User: How does a small protein grip a site where charged side chains, many of them acidic, surround small nonpolar patches? My target is an SRPBCC family protein from Phenylobacterium sp., and the design is a 63-residue minibinder.

Target sequence: MTLLDKDLGEVTRVGDTVTIVFRRRYAKPVERVWAAITVPERLADWFCEVEIEALRPGAAITLFFREADVRATGRITIYEPMRTMEWTWPQPEGGESVIRFDVEADGAGARLTLTESGLPLKDGAGNAAGWHAHLDGLEGAMDGVRTSWAAILESEGRVNQIYKDRAPASLA

Starting binder: MTIEELLEEFPDTWSRFARVDAIDEDGEPVKVWVRVYLRLNDDGKPVVVAVERYGAVEYDAPR

Predicted starting complex, target first:
């Protein structure tokens, strides 16, 4: 196990798709973690530029990774304030994955569970490495500190092989 | 070298999706989905080692 073991995501095959799960803990209150995953200015500090039509089921959510010129629009499927936000994410080859955040209190701090489900088998390990790299910036974003795209790519490259090794052999 | 051969010889290679600007056969601006393949160099910095066209083109320029 590495020094990153507590922060490592799980990559699991579910039928013909992959589910990724990350569990992270923060010494910040639930409100701070929630803002980091729902407020566009905070999302931009660790994830991407986000436009949210409204915080309710059925509303559009558009993600824009400026440096890669990736733009896609999904739909919010669950919005439970301070608890759960879930939306769909269209895939380049068609179909959708589902991205879900769950937040709960952990004493004076908070626990975050990130789940992405419905991913193509071939993309599971790579998507997990990407999430790991982005999530490492989330706590800084709670304090208004931006993680650069270059730093995200460097982190992704460092953890990529870890996720190839953790992914079930059946994904290959 | 094919992408398959690249990944076999350099298993630490990873990729991300991107879009690039292009022109279709009628001269119209389009965006093309690509998969960008990356490796870390000796200084720990990401370098592009291959680019592969992926998926259909998209028209999102104003008219």
């Amino acid at each position: 196990m590495t020094l990153l073991d507590k922060d490592l995501g799980e990559v699991t095959r579910v039928g013909d798709t992959v589910t990724i799960v990350f569990r992270r803990r923060y010494a910040k209150p639930v409100e701070r973690v929630w803002a980091a995953i729902t407020v566009p200015e905070r999302l931009a500090d660790w994830f991407c530029e986000v436009e949210i039509e409204a915080l309710r089921p059925g509303a559009a959510i558009t993600l824009f990774f400026r440096e890669a010129d990736v733009r896609a629009t999904g739909r919010i499927t669950i919005y439970e304030p301070m608890r759960t936000m879930e939306w769909t994410w269209p895939q380049p080859e068609g179909g959708e994955s589902v991205i879900r955040f769950d937040v709960e209190a952990d004493g004076a701090g908070a626990r975050l569970t990130l789940t992405e489900s419905g991913l193509p088998l071939k993309d599971g390990a790579g998507n997990a490495a990407g999430w790991h790299a982005h999530l490492d910036g989330l706590e800084g974003a709670m304090d208004g500190v931006r993680t650069s795209w270059a730093a995200i790519l460097e982190s992704e490259g460092r953890v990529n092989q870890i996720y190839k090794d953790r992914a079930p052999a059946s994904l290959a | 070298m094919t992408i398959e051969e690249l990944l076999e010889e350099f298993p630490d290679t990873w990729s991300r999706f991107a879009r690039v600007d292009a022109i279709d056969e009628d001269g119209e601006p389009v965006k093309v989905w690509v998969r960008v393949y990356l490796r870390l160099n000796d200084d720990g910095k990401p370098v592009v080692v291959a680019v592969e066209r992926y998926g259909a083109v998209e028209y999102d320029a104003p008219r």

Expert: It has to cover nonpolar surface while leaving each charge a partner or access to water. The site spans the target's strand at Asp69, its loop at Pro92 and a helical stretch from Trp149 to Lys164. All structures and binding effects here are computed, not measured, and reflect how a structure prediction model judges the interface. Each mutant is built from and compared with the template, the best design so far.

User: What does Pro46→Lys do?

Expert: Pro46, in the binder's third strand, rests against target Leu153 and Glu154. Lysine is predicted to impair binding severely. The mutant cannot be placed reliably on the target; perhaps a long, charged side chain fits poorly where the compact ring sits.

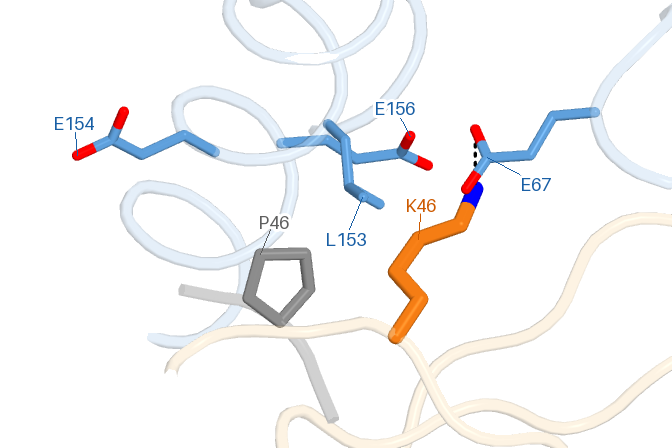
Pro46→Lys, with the old side chain gray, the new one orange and target residues, including Leu153 and Glu154, blue. Each close-up shows one of several predicted models, with close polar atoms joined by dashes; the discussion ignores those that don't recur across predictions.

User: And Ala18→Leu?

Expert: Ala18, in the first strand, touches target Ala68. The substitution is predicted to impair binding. Leucine meets the same alanine and gains no other partner, which suggests there is little room for extra bulk.

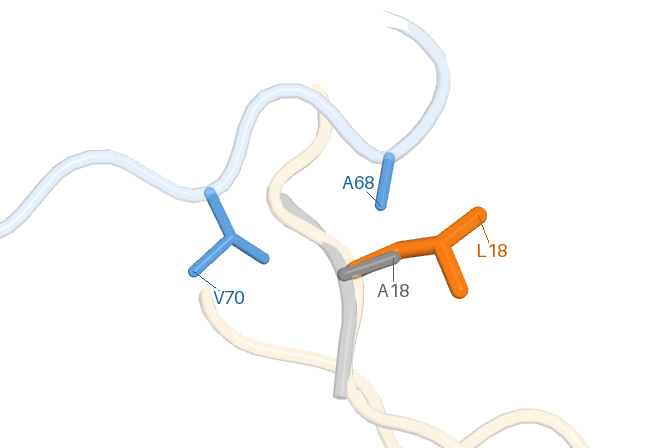
Ala18→Leu beside target Ala68 and Val70.

User: What about Leu40→Asp?

Expert: Leu40, in the second strand, lies against Gly157 and Arg158 of the target helix. Aspartate is predicted to impair binding greatly. No dependable bound arrangement emerges. Glycine leaves the helix surface exposed, and a nonpolar side chain probably covers it better than a charge that must shed water.

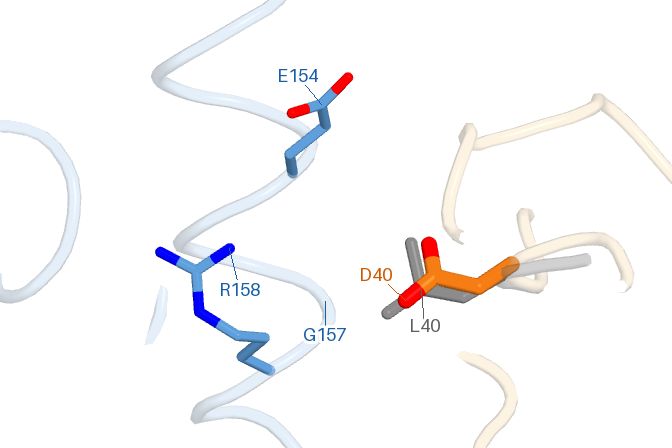
Leu40→Asp near target Glu154, Gly157 and Arg158.

User: How does Trp14→Phe/Arg16→Lys/Phe17→Met/Arg19→Phe fare?

Expert: All sit in the first strand. Trp14 covers target Glu156, Gly157 and Asn160, hydrogen-bonding to Glu156. Arg16 touches Trp149 and pairs with Glu156, Phe17 meets Pro92, and Arg19 pairs with Asp69. Together, the substitutions are predicted to impair binding severely.

Phe14 keeps the packing without the hydrogen bond, Lys16 keeps the salt bridge, and Met17 still meets Pro92. Phe19 touches target Val70 but gives up Asp69. That loss is a plausible cause, though this mutant cannot isolate it.

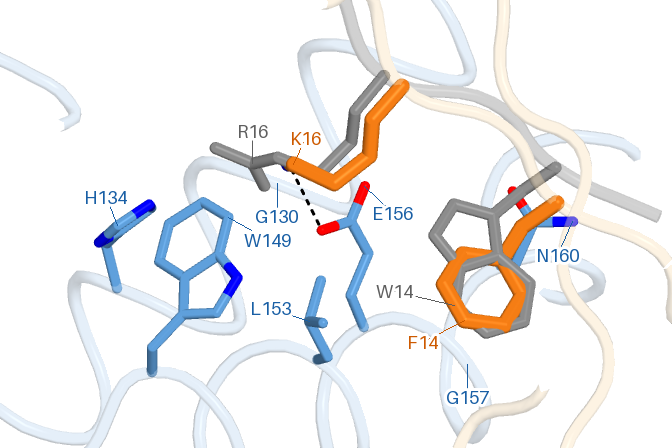
Arg16→Lys and Trp14→Phe, with target Trp149, Leu153, Glu156 and Asn160.

User: What happens with Asp12→Lys?

Expert: Asp12, in a binder loop, hydrogen-bonds through its backbone to target Asn160. This mutant is predicted to impair binding. Lys12 only grazes Asn160, Gln161 and Lys164, and a positive charge near Lys164 may unsettle the loop.

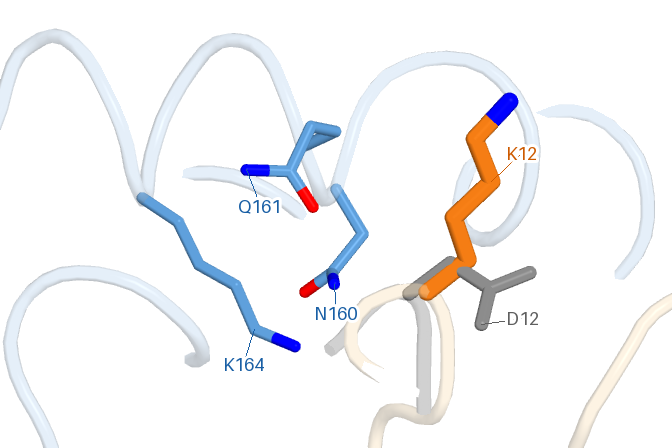
Asp12→Lys near target Asn160, Gln161 and Lys164.

User: And Leu40→Thr?

Expert: This replaces the leucine covering target Gly157 and Arg158, and is predicted to impair binding. Threonine scarcely reaches Gly157, and binder Asp12 and Trp14 lose their hydrogen bonds to the helix. Despite new contacts elsewhere, the shorter side chain seems to leave too much surface uncovered.

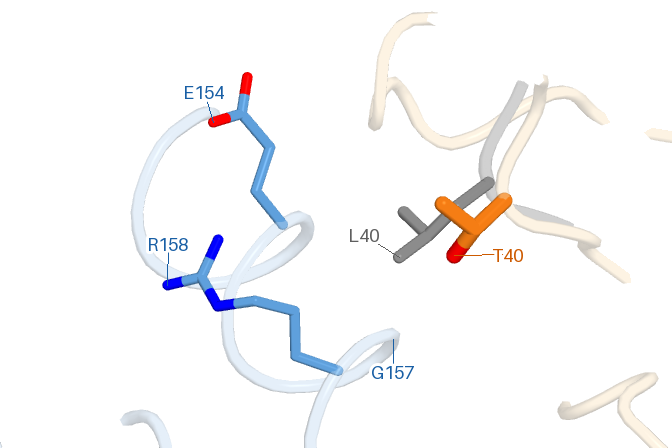
Leu40→Thr beside target Gly157 and Arg158.

User: Does Lys45→Arg change anything?

Expert: Lys45, in the third strand, lies along target Glu154 and forms a salt bridge with it. Predicted binding is essentially unchanged, so the template keeps lysine. Arginine preserves the salt bridge, suggesting that either positive side chain serves.

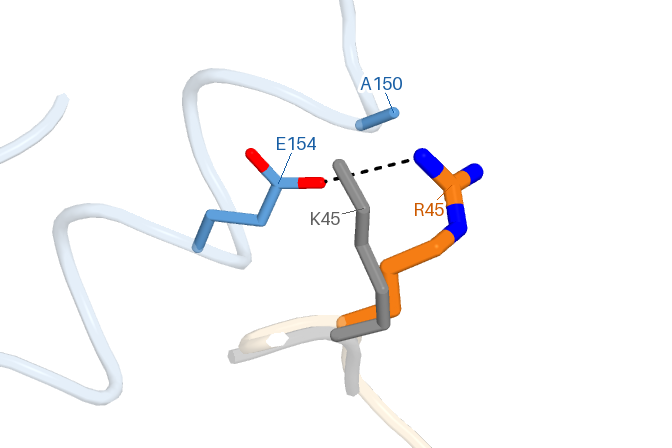
Lys45→Arg with target Ala150 and Glu154.

User: What about Arg16→Lys/Arg19→Trp/Lys31→Asp/Pro46→Ala?

Expert: Arg16 pairs with target Glu156, Arg19 and the second strand's Lys31 both pair with Asp69, and Pro46 meets Leu153 and Glu154. The combination is predicted to impair binding heavily, and its placement is uncertain. Removing both positive partners of Asp69 while adding an acid nearby could explain this, but no single substitution can be blamed.

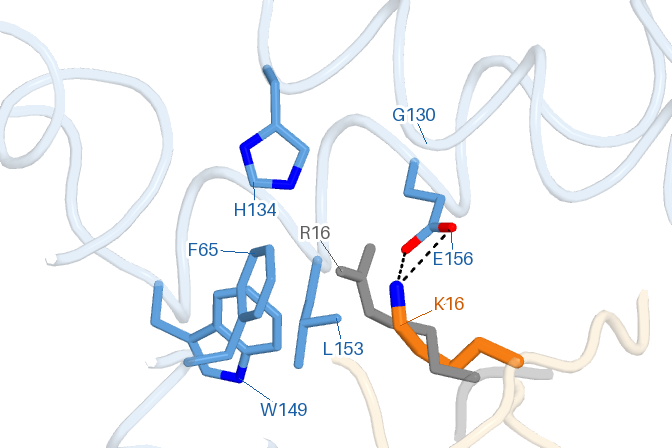
Arg16→Lys among target His134, Trp149, Leu153 and Glu156.

User: How about Leu40→Arg?

Expert: Leucine's partners are again target Gly157 and Arg158. Arginine is predicted to impair binding sharply, leaving no trustworthy complex to inspect. Repulsion from Arg158 may contribute, but since both charges fare worse than threonine, the simpler inference is that this patch needs nonpolar cover.

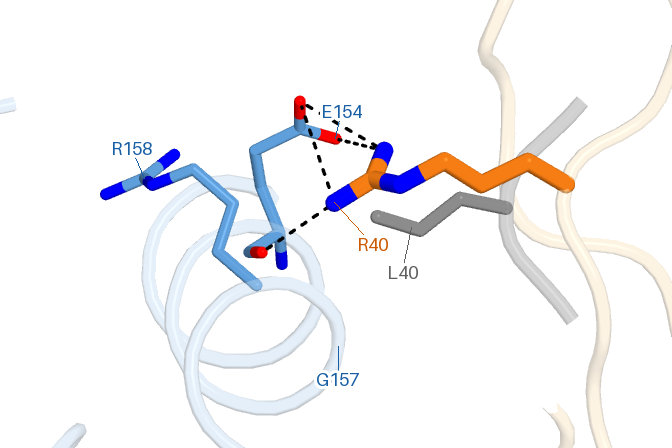
Leu40→Arg near target Glu154, Gly157 and Arg158.

User: And Arg16→Lys/Lys31→Ile/Leu40→Gln/Pro46→Gln?

Expert: Arg16 and Lys31 form salt bridges to target Glu156 and Asp69, respectively, while Leu40 and Pro46 sit against the helix. This set is predicted to impair binding greatly. Its new contacts cannot be read reliably. Losing a charge pair and making the helix contacts polar may each play a part.

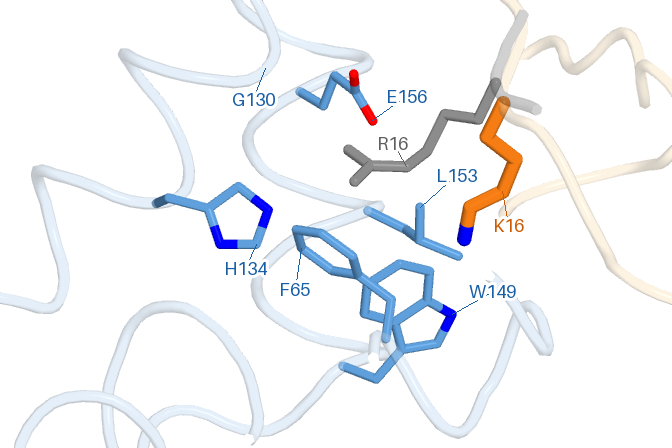
Arg16→Lys near target Trp149 and Glu156, with the mutant laid onto the template's pose.

User: What does Pro46→Thr do?

Expert: Proline contacts target Leu153 and Glu154. With threonine, binding is predicted to stay about level, and the template is retained. Thr46 touches both residues, and binder Arg16 also reaches Leu153. Compact size apparently matters more than the proline ring itself.

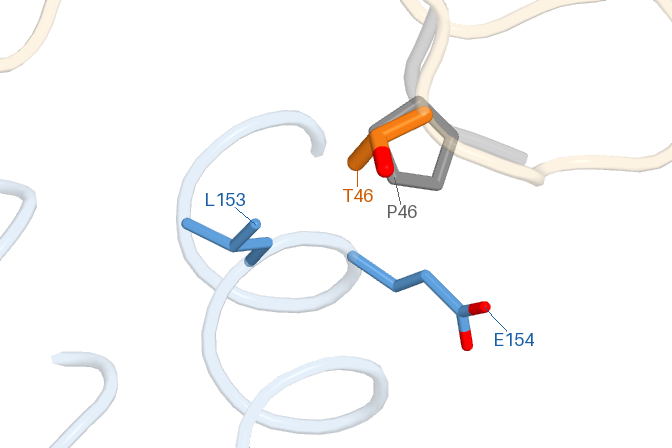
Pro46→Thr beside target Leu153 and Glu154.

User: And Ala18→Glu?

Expert: Alanine's methyl group faces target Ala68. Glutamate is predicted to impair binding severely. It still touches Ala68, so the contacts alone do not explain the drop. It may add the cost of a confined charge, near acidic Asp69, to that of bulk.

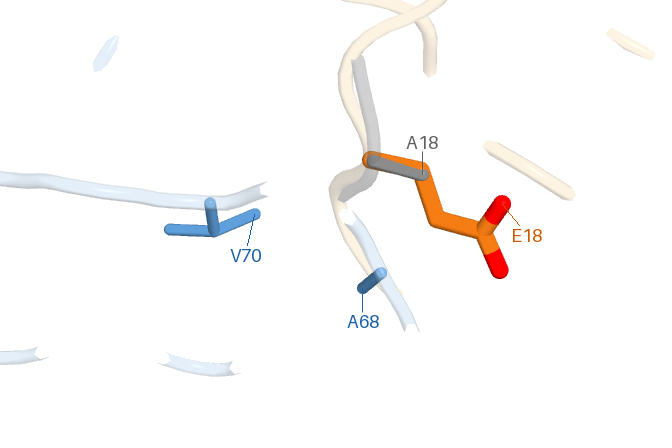
Ala18→Glu with target Ala68 and Val70.

User: How does Pro46→Leu compare?

Expert: Leucine replaces the ring lying against target Leu153 and Glu154, a change predicted to impair binding. Those contacts persist, but binder Lys45 loses its salt bridge to Glu154 and Arg16 leaves target Trp149. The larger side chain probably shifts how the binder sits on the helix.

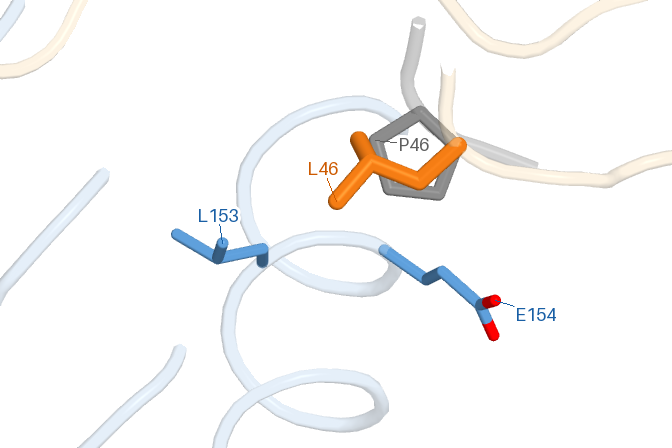
Pro46→Leu beside target Leu153 and Glu154.

User: What about Arg19→Glu?

Expert: Arg19 engages target Asp69 through packing, a salt bridge and a hydrogen bond to its backbone. It also shares a backbone-to-backbone hydrogen bond with Ala68. Reversing the charge is predicted to impair binding drastically. The binder finds no well-defined position, plausibly because glutamate repels Asp69.

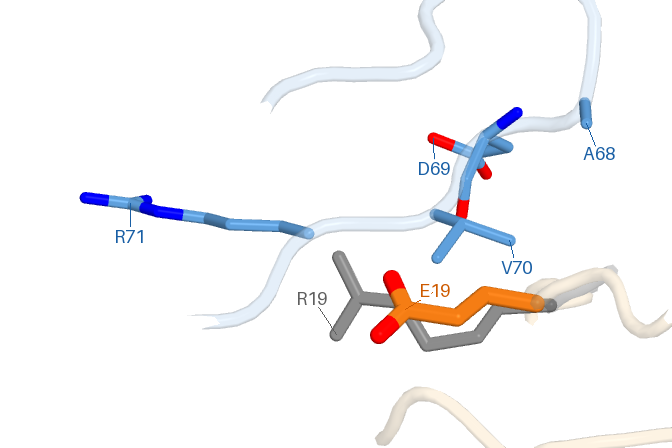
Arg19→Glu near target Ala68, Asp69, Val70 and Arg71.

User: And Arg19→Ala?

Expert: This trims away the side chain that engages target Asp69. It is predicted to impair binding, though less than glutamate. The backbone bond to Ala68 survives while the position's Asp69 contacts vanish, suggesting that backbone pairing needs the arginine's support.

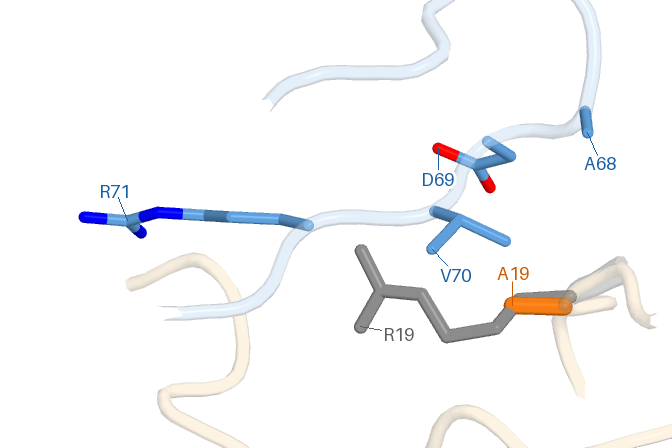
Arg19→Ala beside target Ala68 and Asp69.

User: What happens with Asp12→Val/Arg16→Leu/Arg19→Lys/Tyr54→Lys?

Expert: Asp12 bonds to target Asn160, the arginines pair with Glu156 and Asp69, and Tyr54, in a binder loop, touches Pro92 and hydrogen-bonds to Glu93. The mutant is predicted to impair binding severely, with no credible docking arrangement. Leu16 cannot form a salt bridge, which is one possible cause among several.

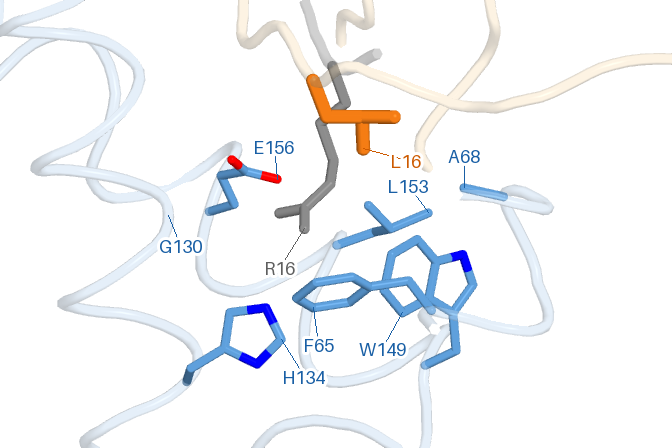
Arg16→Leu near target His134, Trp149 and Glu156, with the mutant superimposed on the template's pose.

User: What about Trp14→Phe alone?

Expert: Trp14 lies over target Glu156, Gly157 and Asn160 and donates a hydrogen bond to Glu156. Phenylalanine is predicted to improve binding, and this mutant becomes the template.

Phe14 loses the hydrogen bond but keeps the packing and adds Leu153. The backbone bond to Asn160 passes from binder Asp12 to Thr13. The smaller ring may settle more snugly over the glycine. The earlier combination containing Phe14 therefore probably suffers from its other substitutions.

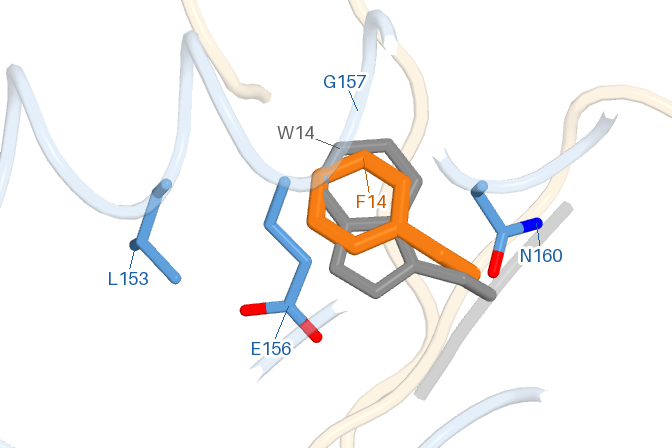
Trp14→Phe with target Leu153, Glu156, Gly157 and Asn160.

User: And Phe17→Tyr/Asp21→Pro/Trp33→Leu/Tyr54→Leu?

Expert: In this template, Phe17 touches target Pro92, and Asp21, also in the first strand, sits near the like-charged Asp69. Trp33, in the second strand, contacts Val70 and Pro92. Tyr54 lies against Pro92 and Glu93 and hydrogen-bonds to Glu93 and Lys122. The set is predicted to improve binding and is carried forward.

Tyr17 keeps Pro92 and adds packing and a hydrogen bond with Glu93. Pro21 makes no lasting target contact, Leu33 retains Pro92, and Leu54 touches Glu93. Binder Arg35 gains a salt bridge to Glu93. New partners for Glu93 and less repulsion at Asp69 may both help, but their shares cannot be separated.

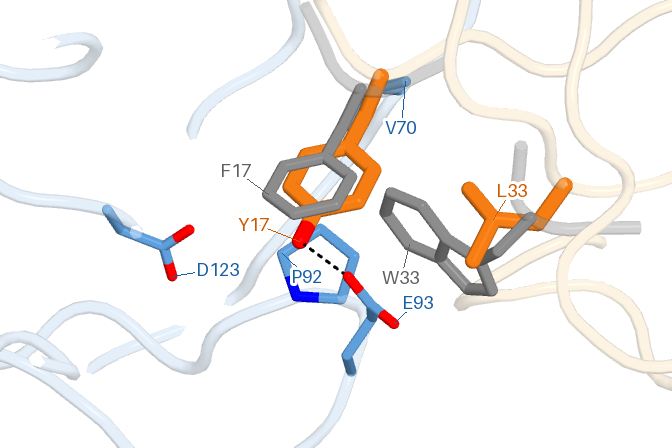
Phe17→Tyr and Trp33→Leu, with target Val70, Pro92, Glu93 and Asp123.

User: Which design is best overall?

Expert: The one carrying Trp14→Phe/Phe17→Tyr/Asp21→Pro/Trp33→Leu/Tyr54→Leu. These substitutions are predicted to improve binding greatly over the start, and the interface is modelled with confidence, although real binding remains unknown.

Final binder: MTIEELLEEFPDTFSRYARVPAIDEDGEPVKVLVRVYLRLNDDGKPVVVAVERLGAVEYDAPR

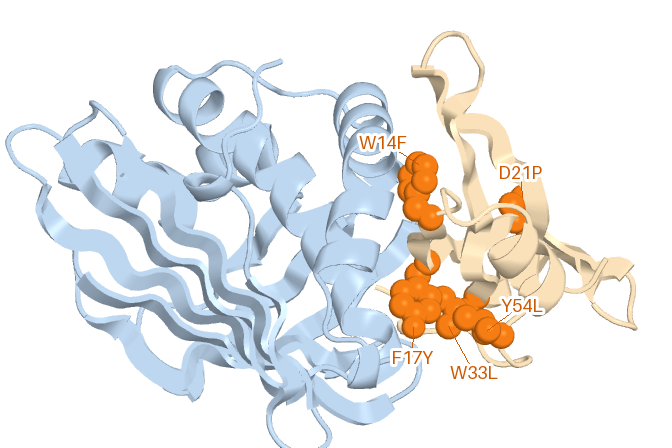
The final complex, with the target pale blue, the binder pale orange and side chains that differ from the start as orange spheres.

User: What does this target want from a binder?

Expert: Along the target helix, the predictions favor nonpolar cover of suitable size around Gly157, supplied by binder Phe14 and Leu40, and a compact proline or threonine at 46. Positive side chains meet the flanking acids: lysine or arginine at 45 for Glu154, and Arg16 for Glu156, though Arg16 is never changed alone.

Around target Ala68 and Asp69, they favor a small Ala18 and an Arg19 that combines backbone pairing with a salt bridge, joined by Lys31. At target Pro92 and Glu93, they favor Tyr17, Leu33 and Leu54 alongside Arg35, with the caveat that those substitutions and Pro21 are supported only as a group.

They disfavor a charged or short polar residue at binder position 40, larger side chains at 18 or 46, lysine at 12, and removing or especially reversing the positive charge at 19.